The target is HPr, a small bacterial phosphocarrier protein. Its binding site joins a helical surface, chiefly the stretch just before the C-terminal tail, to a strand near the N-terminus and nearby loops.

Target sequence: MKHEQTFTIINRLGLHARAAAKFVTTASQFNADIHVSRDSRQVNGKSIMGVMMLAAAKGTEIEVTAEGDDAESALQAIGELIANFFGEGQ

Starting nanobody: AVQLQASGGGFVQPGGSLRLSCAASGFTSSSGVMGWFRQAPGKEREFVSYIALVTGSPYYADSVKGRFTISRDNSKNTVYLQMNSLRAEDTATYYCAKRDLLRDGNKYTYENYWGQGTQVTVSS

Predicted complex (target, then binder):
């Protein structure tokens, strides 16, 4: 099953190295294929170098595509991670 | 109407323990994060702890790691903060907070909610 959702980056530092690592760690818990797009640039959501290359700052929208049996669960976990400021408190 | 009802505050000596509870009602979303901020007199409100409501992942401010434990009971829409080894600097009004993850079509949006505060006083 294929799901796509748009998220706004809301943490102060954006999708920087530590946040990208947490994104990849969270995404890698799922069997679904996960891809992240910004401004039509698409990267592998399970690749820390890929996610870092998006350089998504606070206020940037990213599109996350998940395909697989656990795709909806993957998108929910990613959404909660973003809602939690990638664990940064701000 | 949505509500966050915090309870469990009180007076305690240094080294003591308290357990805060926050019950959520009236919310349509069961996802996002829920937890605690605190504010001491003359200071800005500061983050204490959040727990992710679906994944269960807890997060803590550095000042409380190892002393505070956040947990959830989703069947009761309630989160708990077990506060151990309390210190005078933990004295503050503690506010329950929720950040909803709301789906609007193919986008998620975020909404922030605050409860009433509960006073925690740590003094000899």
């Amino acid at each position: 099953m294929k799901h796509e959702q748009t998220f706004t980056i809301i943490n102060r530092l954006g999708l920087h190295a530590r946040a990208a690592a947490k994104f990849v760690t969270t995404a890698s818990q799922f069997n679904a294929d996960i891809h992240v797009s910004r401004d039509s640039r698409q990267v592998n959501g399970k690749s820390i170098m890929g996610v870092m290359m998006l350089a998504a700052a606070k206020g940037t929208e990213i599109e996350v595509t998940a395909e697989g049996d656990d795709a909806e669960s993957a998108l929910q976990a990613i959404g909660e991670l973003i809602a939690n400021f990638f664990g940064e408190g701000q | 109407a949505v509500q966050l009802q915090a309870s469990g505050g009180g007076f305690v000596q240094p080294g003591g323990s308290l357990r805060l509870s926050c019950a959520a009602s009236g919310f349509t979303s069961s996802s996002g994060v829920m937890g605690w901020f605190r504010q001491a007199p003359g200071k800005e409100r500061e983050f204490v702890s959040y727990i992710a409501l679906v994944t269960g992942s807890p997060y803590y401010a550095d000042s409380v790691k190892g002393r505070f434990t956040i947990s959830r009971d989703n069947s009761k829409n309630t989160v708990y903060l077990q506060m151990n080894s309390l210190r005078a600097e933990d004295t503050a009004t503690y506010y329950c907070a929720k950040r909803d993850l709301l789906r609007d079509g193919n986008k998620y949006t975020y909404e922030n909610y605050w409860g009433q505060g509960t006073q925690v006083t740590v003094s000899s």

All structures and binding outcomes here are computed by a predictive model rather than measured. Numbering runs sequentially along each chain, without an antibody scheme. Every change is in the binder, and each candidate is compared with the parent, the best design so far.

What happens with V33H/Y108W, when V33 in CDR1 rests against target A83 and N84, and Y108 in CDR3 lies on target Q5 and F7 while pairing backbones with T6? Predicted binding is much weaker, and the parent stays. No reliable complex emerges. Either larger side chain may crowd the interface, but their effects cannot be separated.

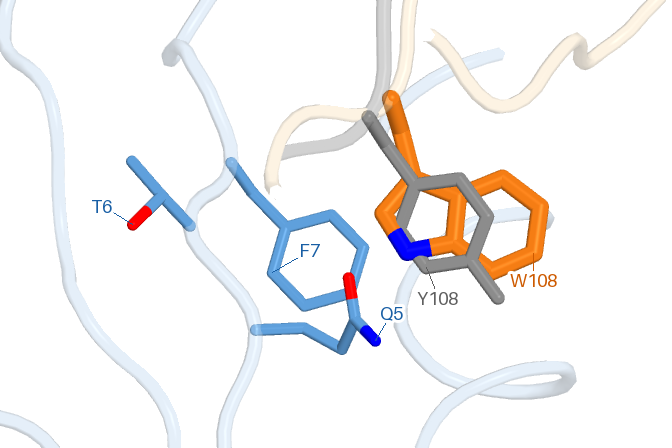
Y108W beside target Q5, T6 and F7, with the old side chain gray, the new one orange and target residues blue. Throughout, dashed lines are the polar contacts of just the one model drawn; some don't hold up in repeat predictions, and the text doesn't count them.

What about N106T/Y108V, at the CDR3 positions whose backbones both hydrogen-bond to target T6? Predicted binding is stronger, and this candidate becomes the parent. The backbone pairing survives, V108 still covers target Q5 and F7, and binder L101 gains contact with target A83. Threonine and valine are beta-branched and favor extended backbones, which may suit pairing with a strand.

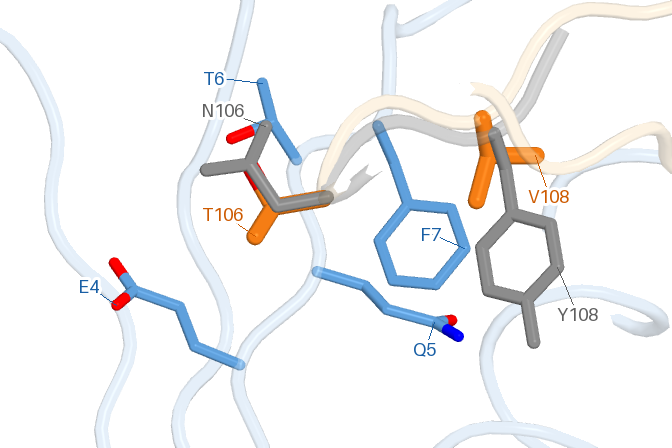
N106T/Y108V along target E4, Q5, T6 and F7.

In CDR3, R99 hydrogen-bonds to the backbone of target A83 and touches A83 and F85, while T106 pairs with target T6. How does R99V/T106N fare? It is predicted to bind far more weakly and is dropped. The binder cannot be placed with confidence. A likely contributor is that valine lacks arginine's reach and hydrogen-bond donors.

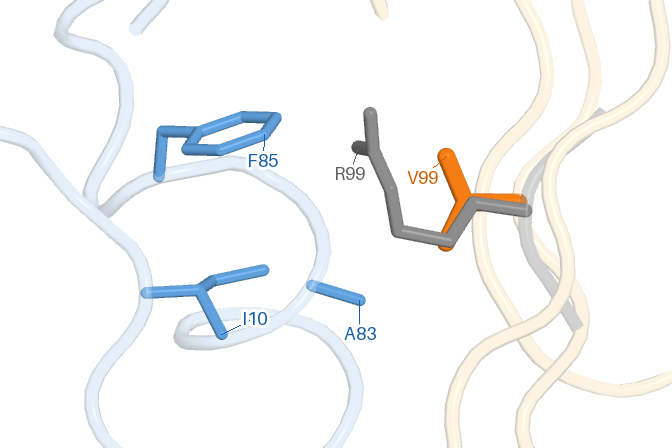
R99V near target I10, A83 and F85.

What does V108F do where valine meets target Q5, T6 and F7? Predicted binding weakens, so valine stays. Phenylalanine keeps those contacts, but binder L53 loses its backbone hydrogen bond to target E80. The ring may shift the binder slightly where a compact residue lets it settle.

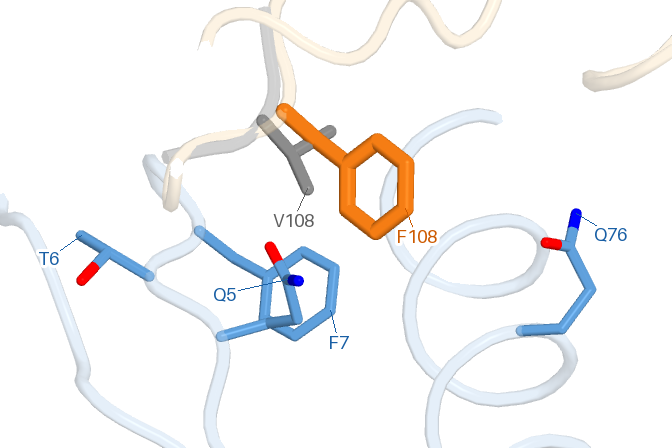
V108F with target Q5, T6, F7 and Q76.

V33 now leans on target N84, so what follows from V33I? Predicted binding is about the same, and the parent is retained. Isoleucine also touches target N84, while binder T55 loses a hydrogen bond to target E80. The extra carbon seems tolerated without adding anything.

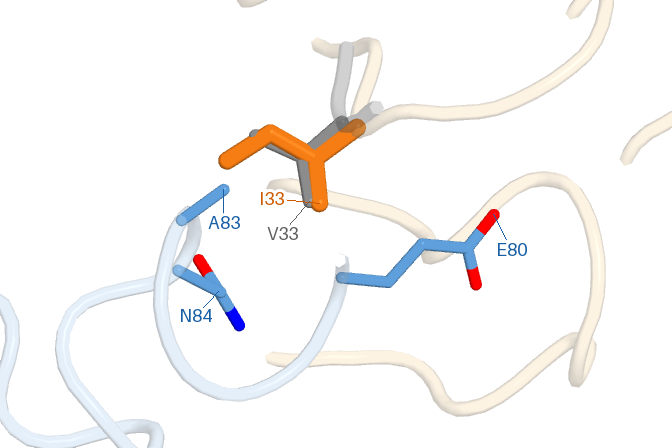
V33I with target E80, A83 and N84.

In CDR2, V54 touches target Q76 and E80 and bonds to E80 through its backbone, while T106 in CDR3 pairs with target T6. What comes of V54I/T106N? Predicted binding holds level, and neither change is kept. Both positions preserve their contacts, though binder L53 loses its bond to target E80. Bonds made by the backbone probably leave some freedom in the side chain.

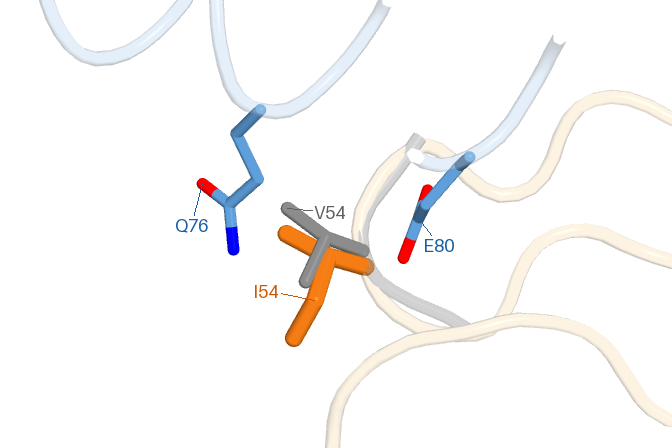
V54I beside target Q76 and E80.

S31 in CDR1 only grazes target Q76 and E80. What does S31Q bring? Stronger predicted binding makes this the new parent. Glutamine lies against both residues and hydrogen-bonds to the backbone of target Q76, although binder L101 loses contact with target E80. The longer polar side chain appears to span a gap that serine cannot.

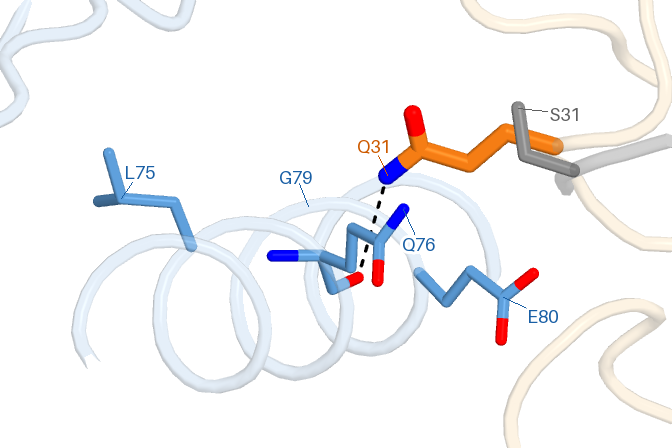
S31Q with target L75, Q76, G79 and E80.

Next door, S30 has no lasting target contact, and the backbone of G32 bonds to target E80. How does S30G/G32L turn out? Predicted binding is far weaker, and both changes are discarded. No dependable pose is found. Leucine may not fit where glycine approaches so closely, or the new glycine may loosen the loop.

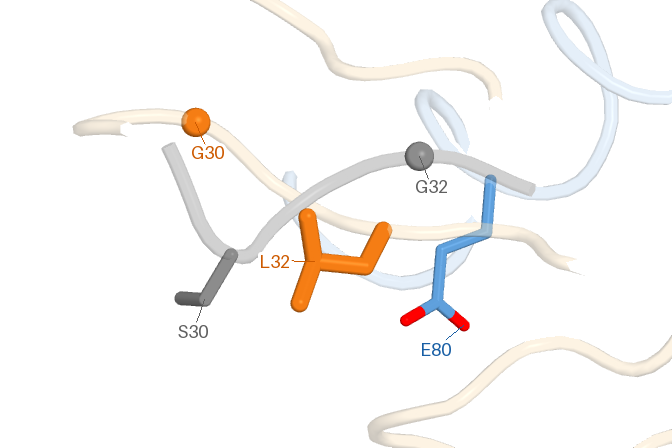
S30G/G32L near target E80.

What of Y50D/R99K, given that Y50 in CDR2 rests on target N84 and R99 engages target A83 and F85? The candidate is predicted to bind more strongly, and both changes carry forward. D50 hydrogen-bonds to target N84 and K99 preserves arginine's contacts, while binder F47 leaves target G89. Aspartate plausibly suits the asparagine amide, though this pair cannot assign the credit.

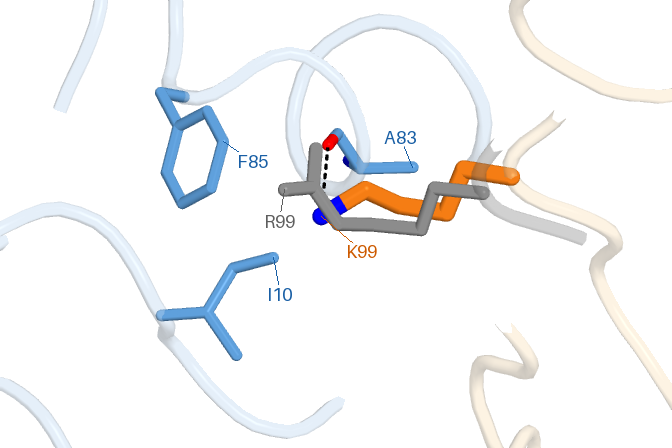
R99K with target I10, A83 and F85.

Y59 in CDR2 lies against target G87 and G89, and R103 in CDR3 brushes target Q5. Where does Y59L/R103H lead? Predicted binding hardly moves, so the parent stands. L59 retains only target G87, while H103 hydrogen-bonds to target Q5. The loss and gain may cancel.

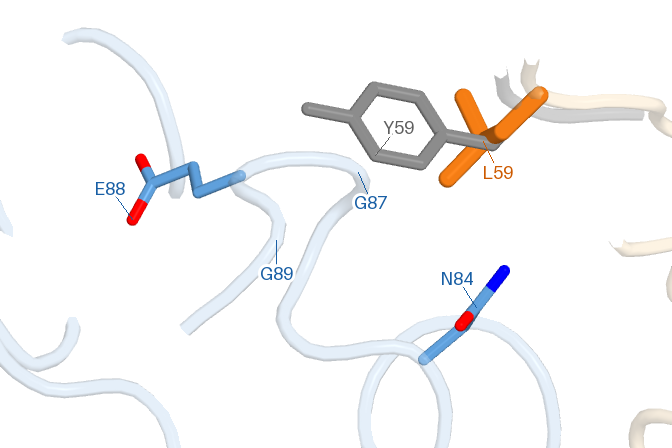
Y59L with target N84, G87, E88 and G89.

D50 bonds to target N84, while Y110 in CDR3 bonds to the backbone of target T8 and sits among T8, I10 and A83. What results from D50Y/Y110F? Predicted binding is weaker, and the candidate is set aside. Y50 touches target N84 and F110 touches target I10, I82 and A83, but both hydrogen bonds disappear. Packing apparently does not make up for them.

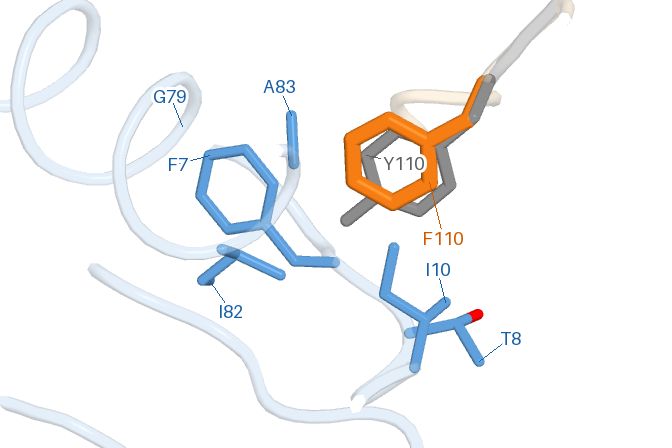
Y110F among target F7, T8, I10, G79, I82 and A83.

And Q31S/D50Y, where Q31 bonds to target Q76 and D50 to target N84? Much weaker predicted binding leaves the parent in place. Serine scarcely reaches the helix, tyrosine rests on target N84 and F85 without a hydrogen bond, and binder L53 loses its bond to target E80. These polar losses probably add up.

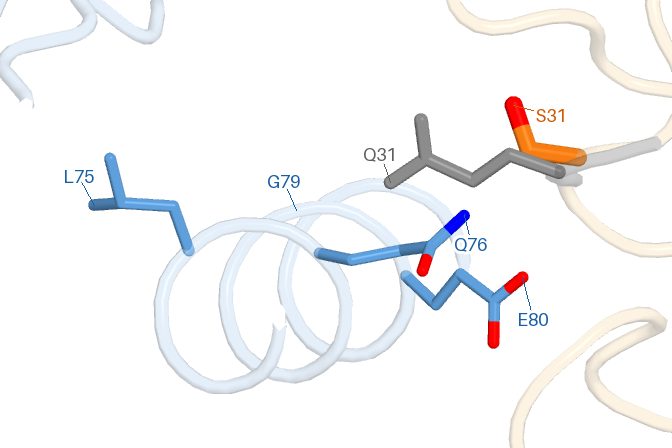
Q31S with target L75, Q76, G79 and E80.

Neither S57 in CDR2 nor D100 in CDR3 touches the target consistently. What does S57D/D100A do? Predicted binding strengthens, and this candidate takes over as parent. Neither new residue makes steady contact, and binder T55 loses a hydrogen bond to target E80. The contacts do not explain the gain.

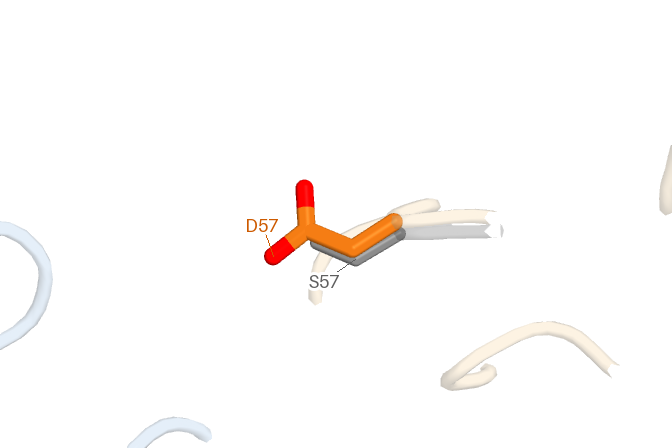
S57D, with no target residue close enough to draw.

A52 in CDR2 sits against target E80, so how does A52K behave? Binding is predicted to be far weaker, and alanine remains. The model finds no convincing complex. Although the charges are complementary, lysine probably lacks room among the binder backbone groups surrounding that glutamate.

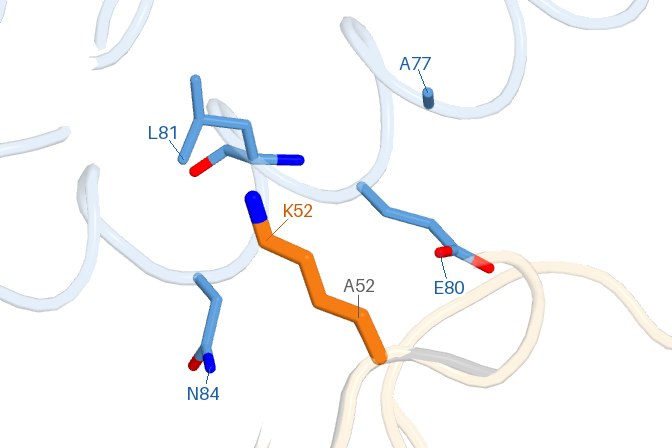
A52K laid onto the parent's pose, with target A77, E80, L81 and N84.

What happens with D104S, at a CDR3 position without steady target contact? Predicted binding is essentially unchanged, and aspartate is kept. Serine also makes no lasting contact, though binder T106 now touches target E4. This side chain seems to matter little.

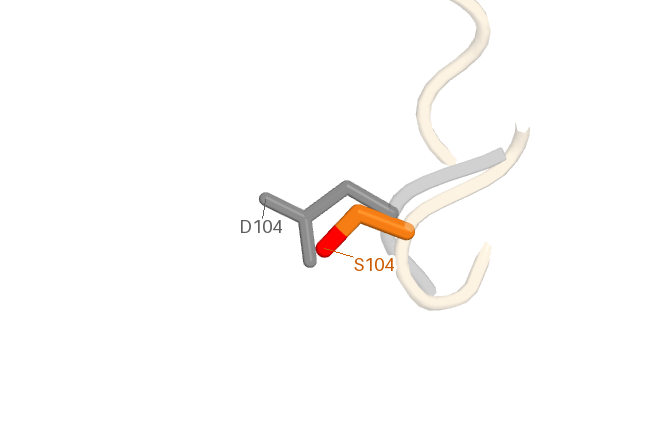
D104S, with no target residue near enough to show.

L53 bonds through its backbone to target E80, and L101 in CDR3 covers target G79 and A83. How does L53I/L101F compare? It has much weaker predicted binding and is not retained. I53 barely reaches target E80, and binder Y110 loses its bond to target T8. F101 adds contact with target E80, and binder V33 and T55 regain contacts too. Branching at 53 or bulk at 101 may nevertheless displace more useful hydrogen bonds.

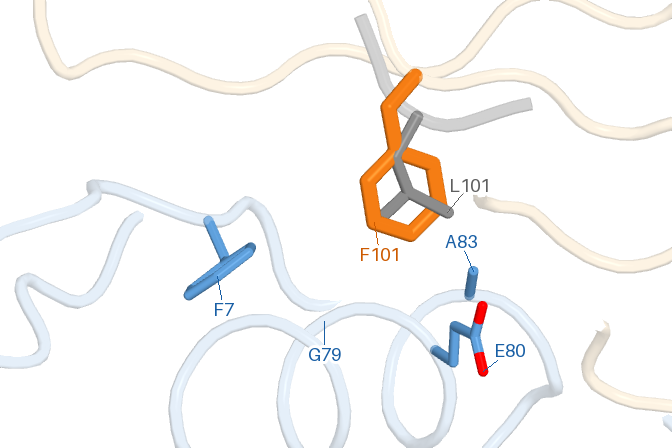
L101F with target F7, G79, E80 and A83.

K99 touches target A83 and bonds to its backbone. What does K99Y give? Predicted binding weakens sharply, so lysine stays. No trustworthy pose results. A rigid ring probably cannot reach the backbone carbonyl as flexible, positively charged lysine and arginine do.

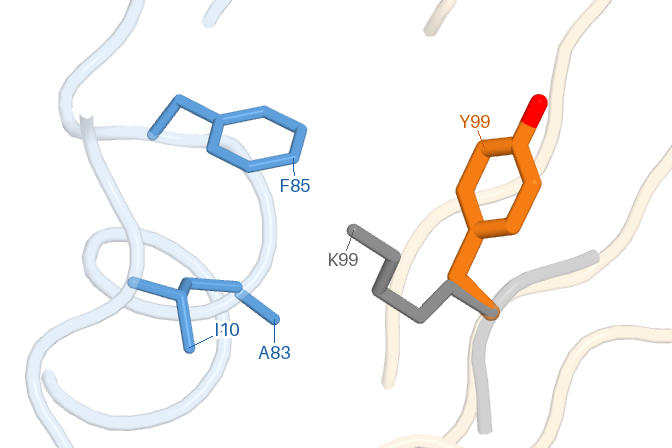
K99Y laid onto the parent's pose, with target I10, A83 and F85.

The best design carries S31Q/Y50D/S57D/R99K/D100A/N106T/Y108V. Its interface is confidently modelled, and its predicted binding is much stronger than that of the starting nanobody.

Final sequence: AVQLQASGGGFVQPGGSLRLSCAASGFTSSQGVMGWFRQAPGKEREFVSDIALVTGDPYYADSVKGRFTISRDNSKNTVYLQMNSLRAEDTATYYCAKKALLRDGTKVTYENYWGQGTQVTVSS

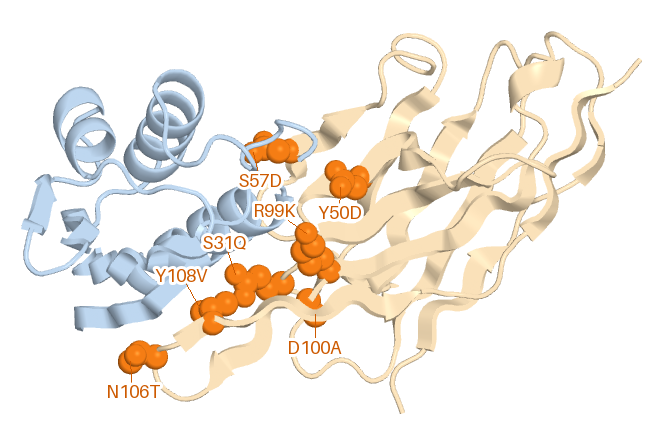
The final complex, with the target pale blue, the binder pale orange and side chains that differ from the start as orange spheres.

What, then, does HPr want from a binder? The predictions favor holding its helix and strand together. Target E80 takes backbone hydrogen bonds from binder G32, L53, V54 and T55, with a small alanine alongside at 52. Around them, the favored binder residues are glutamine at 31 for target Q76, aspartate at 50 for target N84, and a long, positive donor at 99 for target A83.

Along the strand, the predictions favor binder T106 and a compact V108 pairing with target T6, and Y110 bonding to target T8, while binder K107 keeps a salt bridge to target E61. The preferences at binder 50, 106 and 110 rest on paired changes, as does the unexplained benefit of S57D/D100A. The predictions disfavor lysine at 52, tyrosine at 99 and aromatic rings at 108, and more tentatively any bulk near target E80 that gains packing at the cost of hydrogen bonds.